Fitting a nanobody to an Amycolatopsis anti-sigma factor antagonist

How does a protein grip a surface where greasy and polar groups lie side by side? That was the problem posed by this site on an anti-sigma factor antagonist from Amycolatopsis, whose helices and loops mixed leucines and alanines with hydroxyls and charges. The binder was a nanobody.

The target sequence: MTGVPLLGPDPDEPLAGPREDLVVSVRAIEGAQVLTVEGTVDIRTAARLSEAVTEVMARRPARVVIDLTAVDFLASAGLHVLLVAQHAAGEHTLLRVVATGPSLRSLSLTALDEVLAVYPTLSDATGS

The starting nanobody: EVQLVESGGGLVQAGGSLRLSCVASGIISDYDVYAWYRQPPGNERDWVATIISDFTRQADSVKGRFTVSRDNAKNTLYLQMNSLEPEDTATYYCWDHESDIWGQGTLVTVSS

In silico complex, binder last:
Amino acid sequence: MTGVPLLGPDPDEPLAGPREDLVVSVRAIEGAQVLTVEGTVDIRTAARLSEAVTEVMARRPARVVIDLTAVDFLASAGLHVLLVAQHAAGEHTLLRVVATGPSLRSLSLTALDEVLAVYPTLSDATGS
Amino acid sequence: EVQLVESGGGLVQAGGSLRLSCVASGIISDYDVYAWYRQPPGNERDWVATIISDFTRQADSVKGRFTVSRDNAKNTLYLQMNSLEPEDTATYYCWDHESDIWGQGTLVTVSS
Repeated sequence: MTGVPLLGPDPDEPLAGPREDLVVSVRAIEGAQVLTVEGTVDIRTAARLSEAVTEVMARRPARVVIDLTAVDFLASAGLHVLLVAQHAAGEHTLLRVVATGPSLRSLSLTALDEVLAVYPTLSDATGS
Repeated sequence: EVQLVESGGGLVQAGGSLRLSCVASGIISDYDVYAWYRQPPGNERDWVATIISDFTRQADSVKGRFTVSRDNAKNTLYLQMNSLEPEDTATYYCWDHESDIWGQGTLVTVSS
């Protein structure tokens, strides 16, 4: 197999605990699947958001809401996840994004708010 | 600190072409998000184009005439401007989403 002893994973490297700088929770509200995103969305955490979105989209729900109001920082990797989510929604799923503050600024300055349906509050995104 | 430097502006006749460059001091990757804006004399800054990964989008007023691209090996973004019109006269800026930093701008003047 391999010759001289393979060093497996470095045992001295501390195991990273759960990535507690991003929390994604999913709940159903008024017929929509709502993903509430809290913390930082960047290159280190975007995969967790992408996984959650992919799982929800695979159910082909009528509506998905991604609530970014508790996101402290939405990096470019996060914008990419939102674009992939819009593509996955296709014509079957209505995707809505709730954004304020830094997340809204990011969407506005990139003009992605012309591609994504962006709402100022969760109630606006779930009420119609 | 990221710095952005635009170049390639100048005077061009209507119907002509220019290619603007934006050189970033940092490394450009596929996930980096950049936008081009322009500010016509006496007006507000208007969005022109965005690039993220393979996704590009241009404002309706320039769609079909302007193309945004990047060369990661040169840390450079490009705005190819074709079929230029006098209304395209403006100072053009690049913007880096990640750092929220603007370049200093490059002036494009399109004469009739």

All structures and binding changes here came from a computational model judging predicted interfaces, and none was measured. Numbering runs sequentially along each chain, without an antibody scheme. Mutated positions are always the binder's, and the residues they touch are the target's.

We began with T to V at position 50 and I to Y at position 52, both in CDR2. T50 had hydrogen-bonded to the backbone of T110, while I52 lay against H80 and L83. Predicted affinity fell sharply relative to the starting design, and no reliable binding arrangement emerged. The missing hydroxyl or the bulky ring could have been responsible.

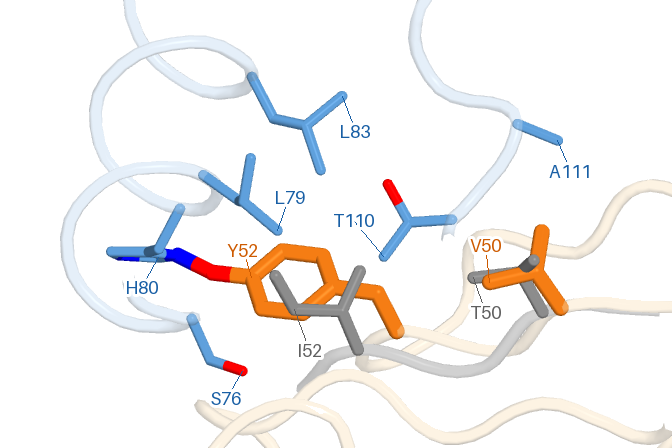
T to V at position 50 and I to Y at position 52 near S76, L79, H80, L83, T110 and A111, with old side chains gray, new ones orange and target residues blue. Throughout, dashed lines are the polar contacts of just the one model drawn; only those that persist from model to model count as bonds in the text.

Next came F to L at position 55, where the CDR2 ring had rested on L83. This presumably made the binder inferior to the running best. Leucine only grazed H80 and L83, suggesting that it lacked the reach to cover this hydrophobic spot.

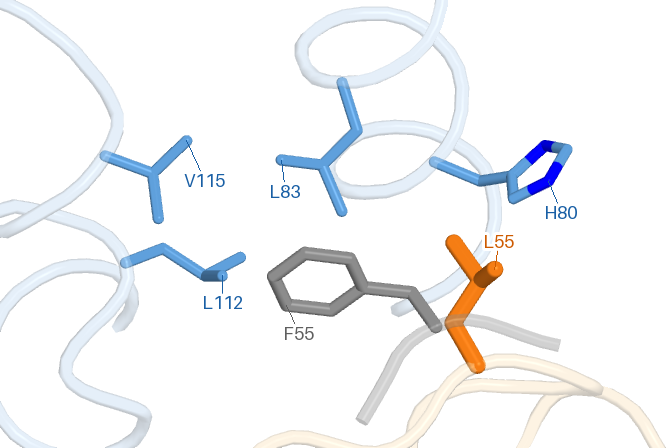
F to L at position 55, with target H80, L83, L112 and V115.

Another design combined D to T at position 32, in CDR1, with D to Q at position 100, in CDR3. D32 had brushed S76, and D100 had formed a salt bridge with R105. Against the running best, its modelled binding was far inferior. Threonine still brushed S76, while glutamine found no lasting partner. The lost charge pair may have mattered, but neither mutation was tested alone.

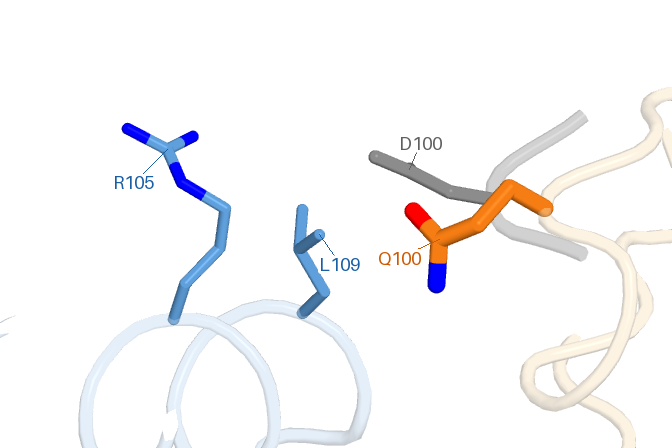
D to Q at position 100, with target R105 and L109.

Then came E to D at position 98, in CDR3. The glutamate had touched A75 and hydrogen-bonded to both the backbone and side chain of S76. The variant showed improved predicted binding and became the running best. Aspartate kept those interactions and nestled against S76 too, so the shorter arm probably held the same acidic group more snugly.

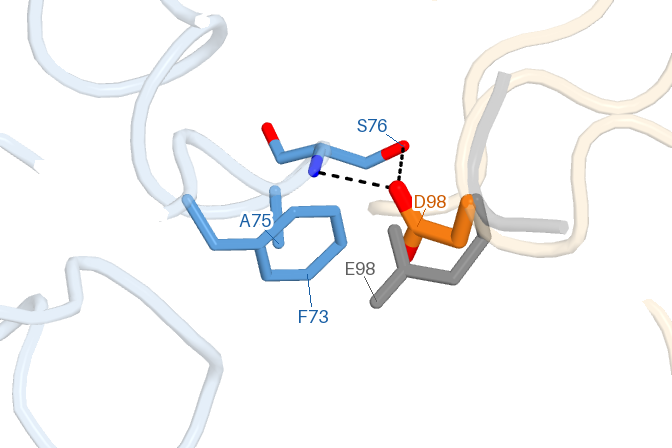
E to D at position 98, with target F73, A75 and S76.

With D98 in place, we turned to I to K at position 52, whose isoleucine had contacted H80 and L83. Computed affinity decreased steeply. Lysine hydrogen-bonded to H80 but let go of L83, and a charge beside this largely nonpolar patch probably cost more than the bond repaid.

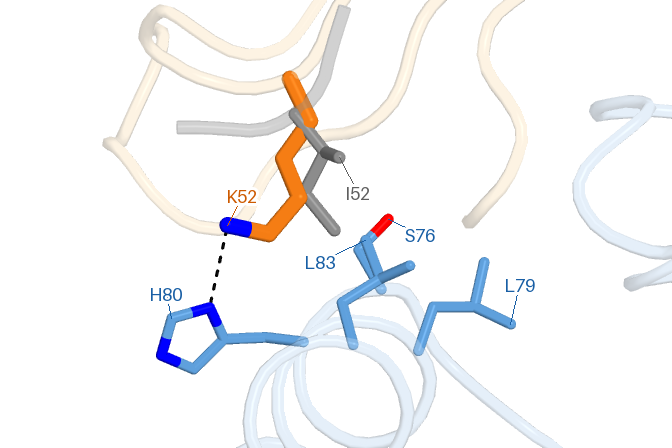
I to K at position 52, with target S76, L79, H80 and L83.

The next design paired S to R at position 53, in CDR2, with H to Q at position 97, in CDR3. S53 had skimmed H80, while H97 sat among A75, L79, S106 and T110, hydrogen-bonding to S106. The pair was predicted to bind less well than the running best. Yet arginine leaned on H80, and glutamine added hydrogen bonds to L74 and S76. The contacts did not explain the loss.

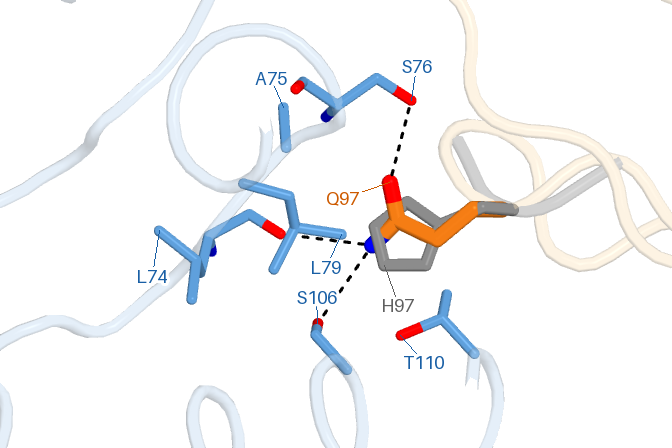
H to Q at position 97, with target L74, A75, S76, L79, S106 and T110.

In CDR1, V to L at position 33 replaced a residue that had touched S76 and L79 and hydrogen-bonded to S76 through its own backbone. Set against the running best, the variant was computed to bind better, and it was carried forward. Leucine kept those contacts and reached T110, probably filling spare room. The binder's D100 lost its salt bridge to R105, so that pair appeared dispensable here.

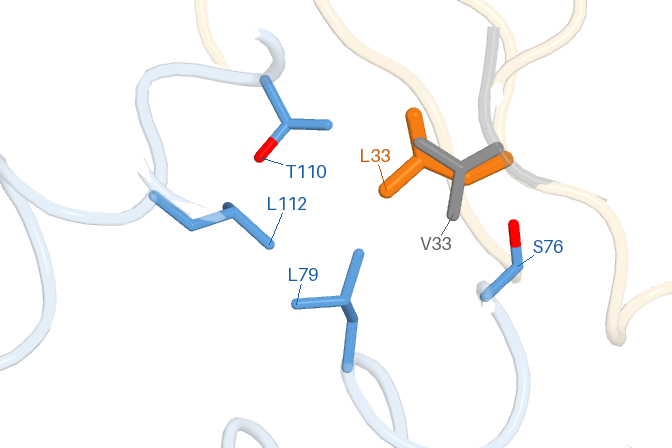
V to L at position 33, with target S76, L79, T110 and L112.

Nearby, Y to D at position 31 removed a ring that had lain on I43. Predicted binding was essentially unchanged, and tyrosine stayed. Aspartate made only glancing contact with I43, S76 and A77, implying that the ring had contributed little.

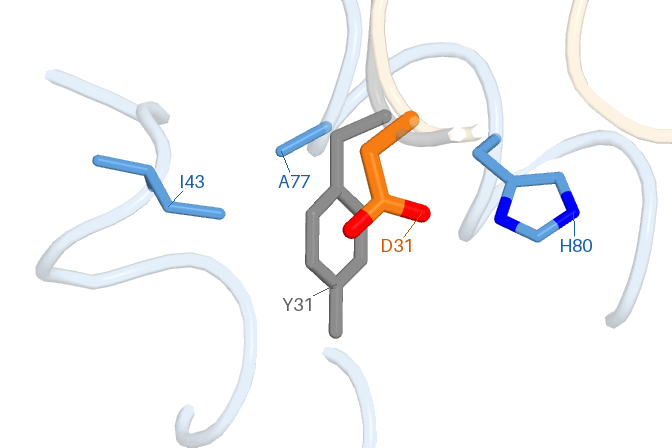
Y to D at position 31, with target I43, A77 and H80.

What about L to E at position 33, where leucine had fitted against S76, L79 and T110? Modelled affinity dropped heavily. Glutamate gained a hydrogen bond to T110 but abandoned L79. Burying a carboxylate means stripping away its water, a cost that the new bond probably could not cover.

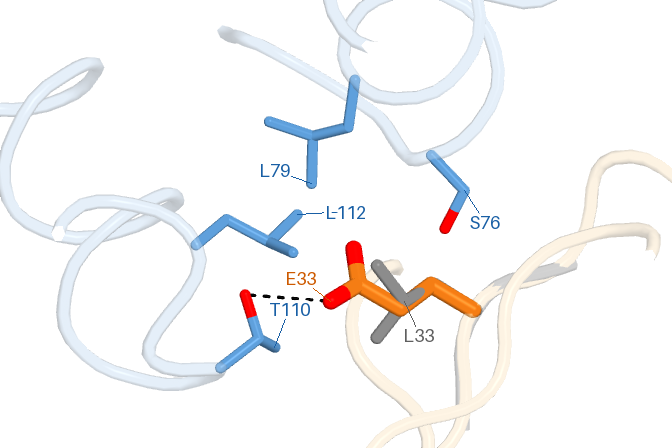
L to E at position 33, with target S76, L79, T110 and L112.

Back in CDR2, I to L at position 52 came with R to H at position 57. I52 had by then been touching S76 and H80, while R57 contacted V115 and formed a salt bridge with E114. Together they presumably made a superior binder, which became the running best. Leucine settled against L79 and H80, and histidine lay on A111 and V115 while hydrogen-bonding to E114. Closer nonpolar fit at either position could explain the gain.

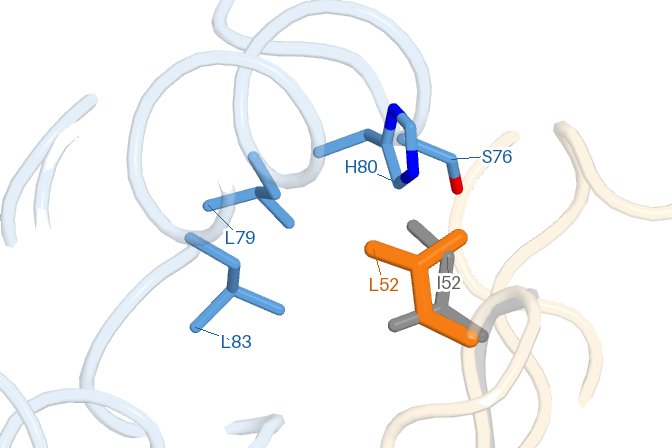
I to L at position 52, with target S76, L79, H80 and L83.

On that background came T to N at position 50 and H to F at position 57. T50 had bonded to the T110 backbone, and H57 had engaged A111, E114 and V115. Predicted binding proved far inferior to the running best. Asparagine kept the backbone bond, while phenylalanine touched L83 and V115 but lost A111 and E114. Leaving E114 without its partner was a plausible cause, though asparagine could not be cleared.

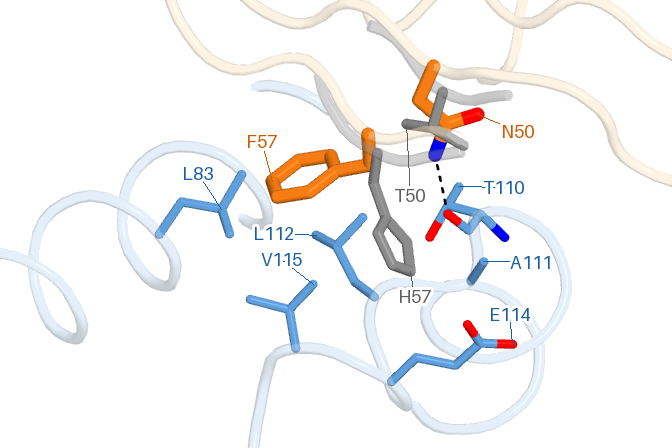
T to N at position 50 and H to F at position 57, with target L83, T110, A111, L112, E114 and V115.

We then saw L to F at position 33 with H to N at position 97. Both old residues had touched L79 and T110, with L33 also on S76 and H97 on A75 and S106. The variant showed greatly reduced binding in the model. Phenylalanine extended to L83 and L112, whereas asparagine kept the S106 bond but lost A75 and L79. Crowding at one position, a gap at the other, or both seemed possible.

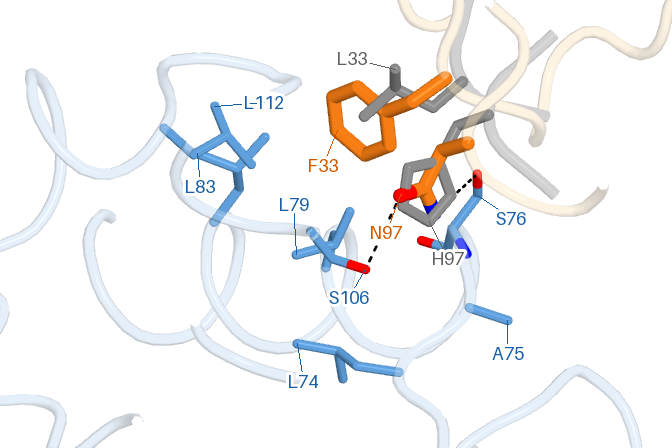
L to F at position 33 and H to N at position 97, with target L74, A75, S76, L79, L83, S106 and L112.

A single mutation followed, L to W at position 33, again replacing the leucine against S76, L79 and T110. Predicted affinity decreased markedly. Tryptophan retained those neighbors and added L83 and L112, but touching more need not mean fitting better. Its rigid rings were probably too large for the space.

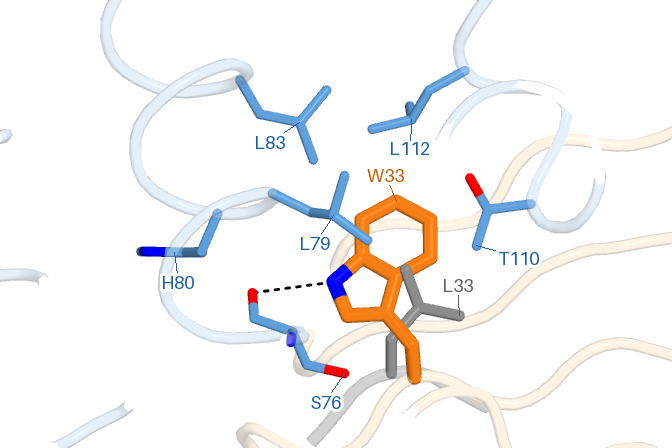
L to W at position 33, with target S76, L79, H80, L83, T110 and L112.

S to T at position 29 changed a CDR1 residue with no persistent target contact. This presumably left the binder on par with the running best, which stood. Threonine found no partner either, so its extra methyl likely had little to act on.

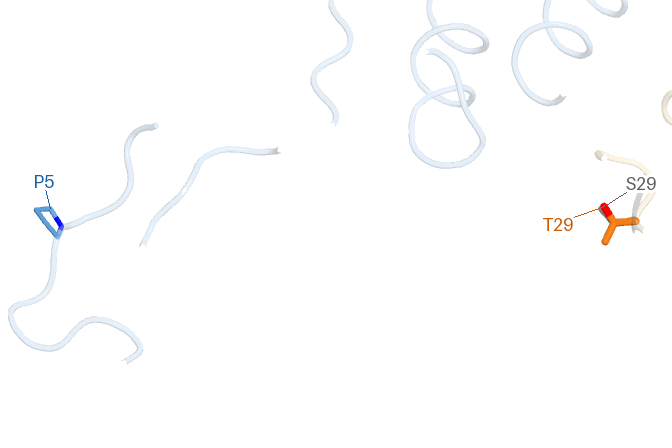
S to T at position 29, with target P5.

With S to L at position 53, the residue replaced had only skimmed H80. Computed binding was about level with the running best, and serine stayed. Leucine did rest on H80, but the binder's L33 eased off S76, perhaps offsetting any benefit.

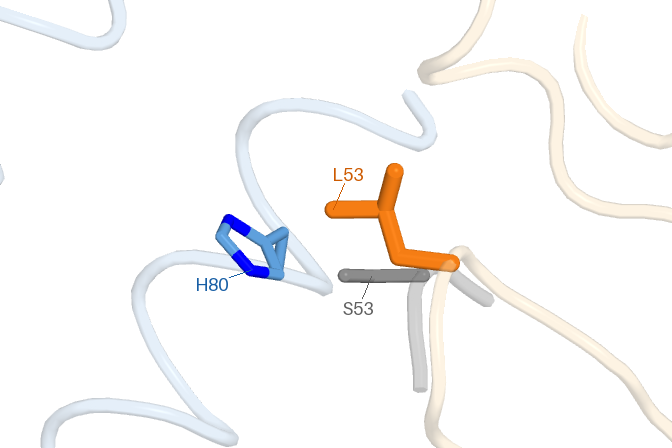
S to L at position 53, with target H80.

In CDR3, S to N at position 99 altered another residue without a regular partner. The variant showed much the same predicted binding and was not kept. Asparagine also stayed clear of the target, presumably facing solvent.

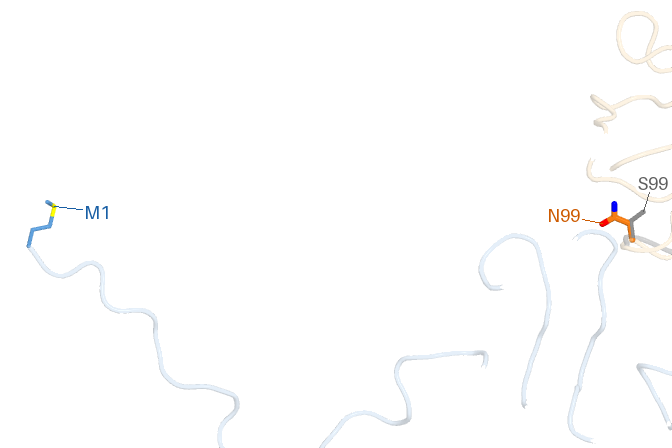
S to N at position 99, with target M1.

Y to K at position 31 again took the ring away from I43. Modelled affinity was roughly maintained, and the running best stood. Lysine merely brushed S76 and A77. With either charge tolerated, this position looked peripheral.

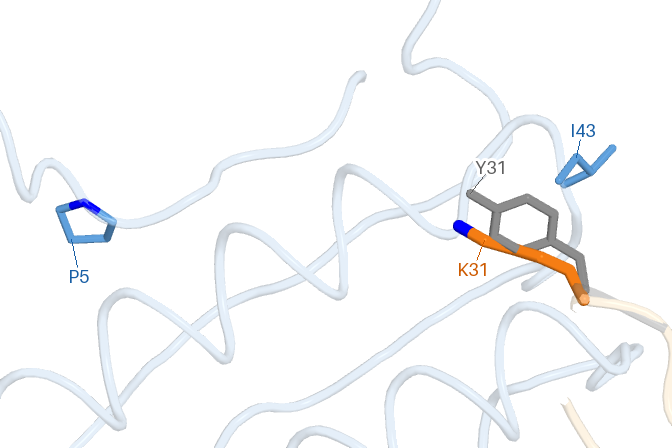
Y to K at position 31, with target P5 and I43.

Then S to G at position 29 was paired with L to M at position 33. S29 had made no lasting contact, while L33 had lain against S76, L79 and T110. The pair was expected to bind worse than the running best. Glycine stayed out of contact, and methionine reached L112 but no longer pressed on S76, though the backbone bond survived. Either mutation could have added costly flexibility.

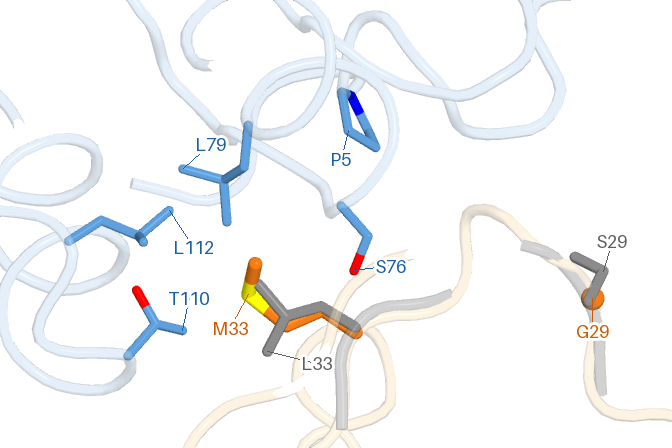
S to G at position 29 and L to M at position 33, with target P5, S76, L79, T110 and L112.

The best design overall therefore carried E to D at position 98, V to L at position 33, I to L at position 52 and R to H at position 57. It was predicted to bind far better than the starting nanobody, with a confidently modelled interface.

Its sequence: EVQLVESGGGLVQAGGSLRLSCVASGIISDYDLYAWYRQPPGNERDWVATILSDFTHQADSVKGRFTVSRDNAKNTLYLQMNSLEPEDTATYYCWDHDSDIWGQGTLVTVSS

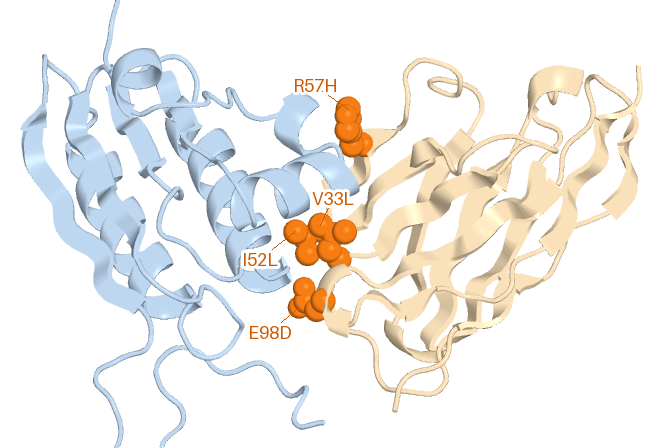
The whole final complex, with the target pale blue, the binder pale orange and side chains that differ from the start as orange spheres.

So what did this target want? The predictions favored medium-sized aliphatic side chains at binder positions 33 and 52, meeting around the target's L79, with phenylalanine at 55 covering L83, L112 and V115. They favored a short acid at 98 to hold S76. The best design also had histidines at 57 and 97, combining ring contact with hydrogen bonds to E114 and S106, and threonine at 50 bonding to the T110 backbone, although these three positions were only ever changed in pairs. The binder's Y37, W47 and W95 met the target's L109 to A111 stretch but went untested.

The predictions disfavored glutamate or tryptophan at 33, lysine at 52 and trimming the ring at 55, while the single mutations at 29, 31, 53 and 99 made little difference. Above all, they favored side chains that fitted the space and its polarity over ones that simply added contacts.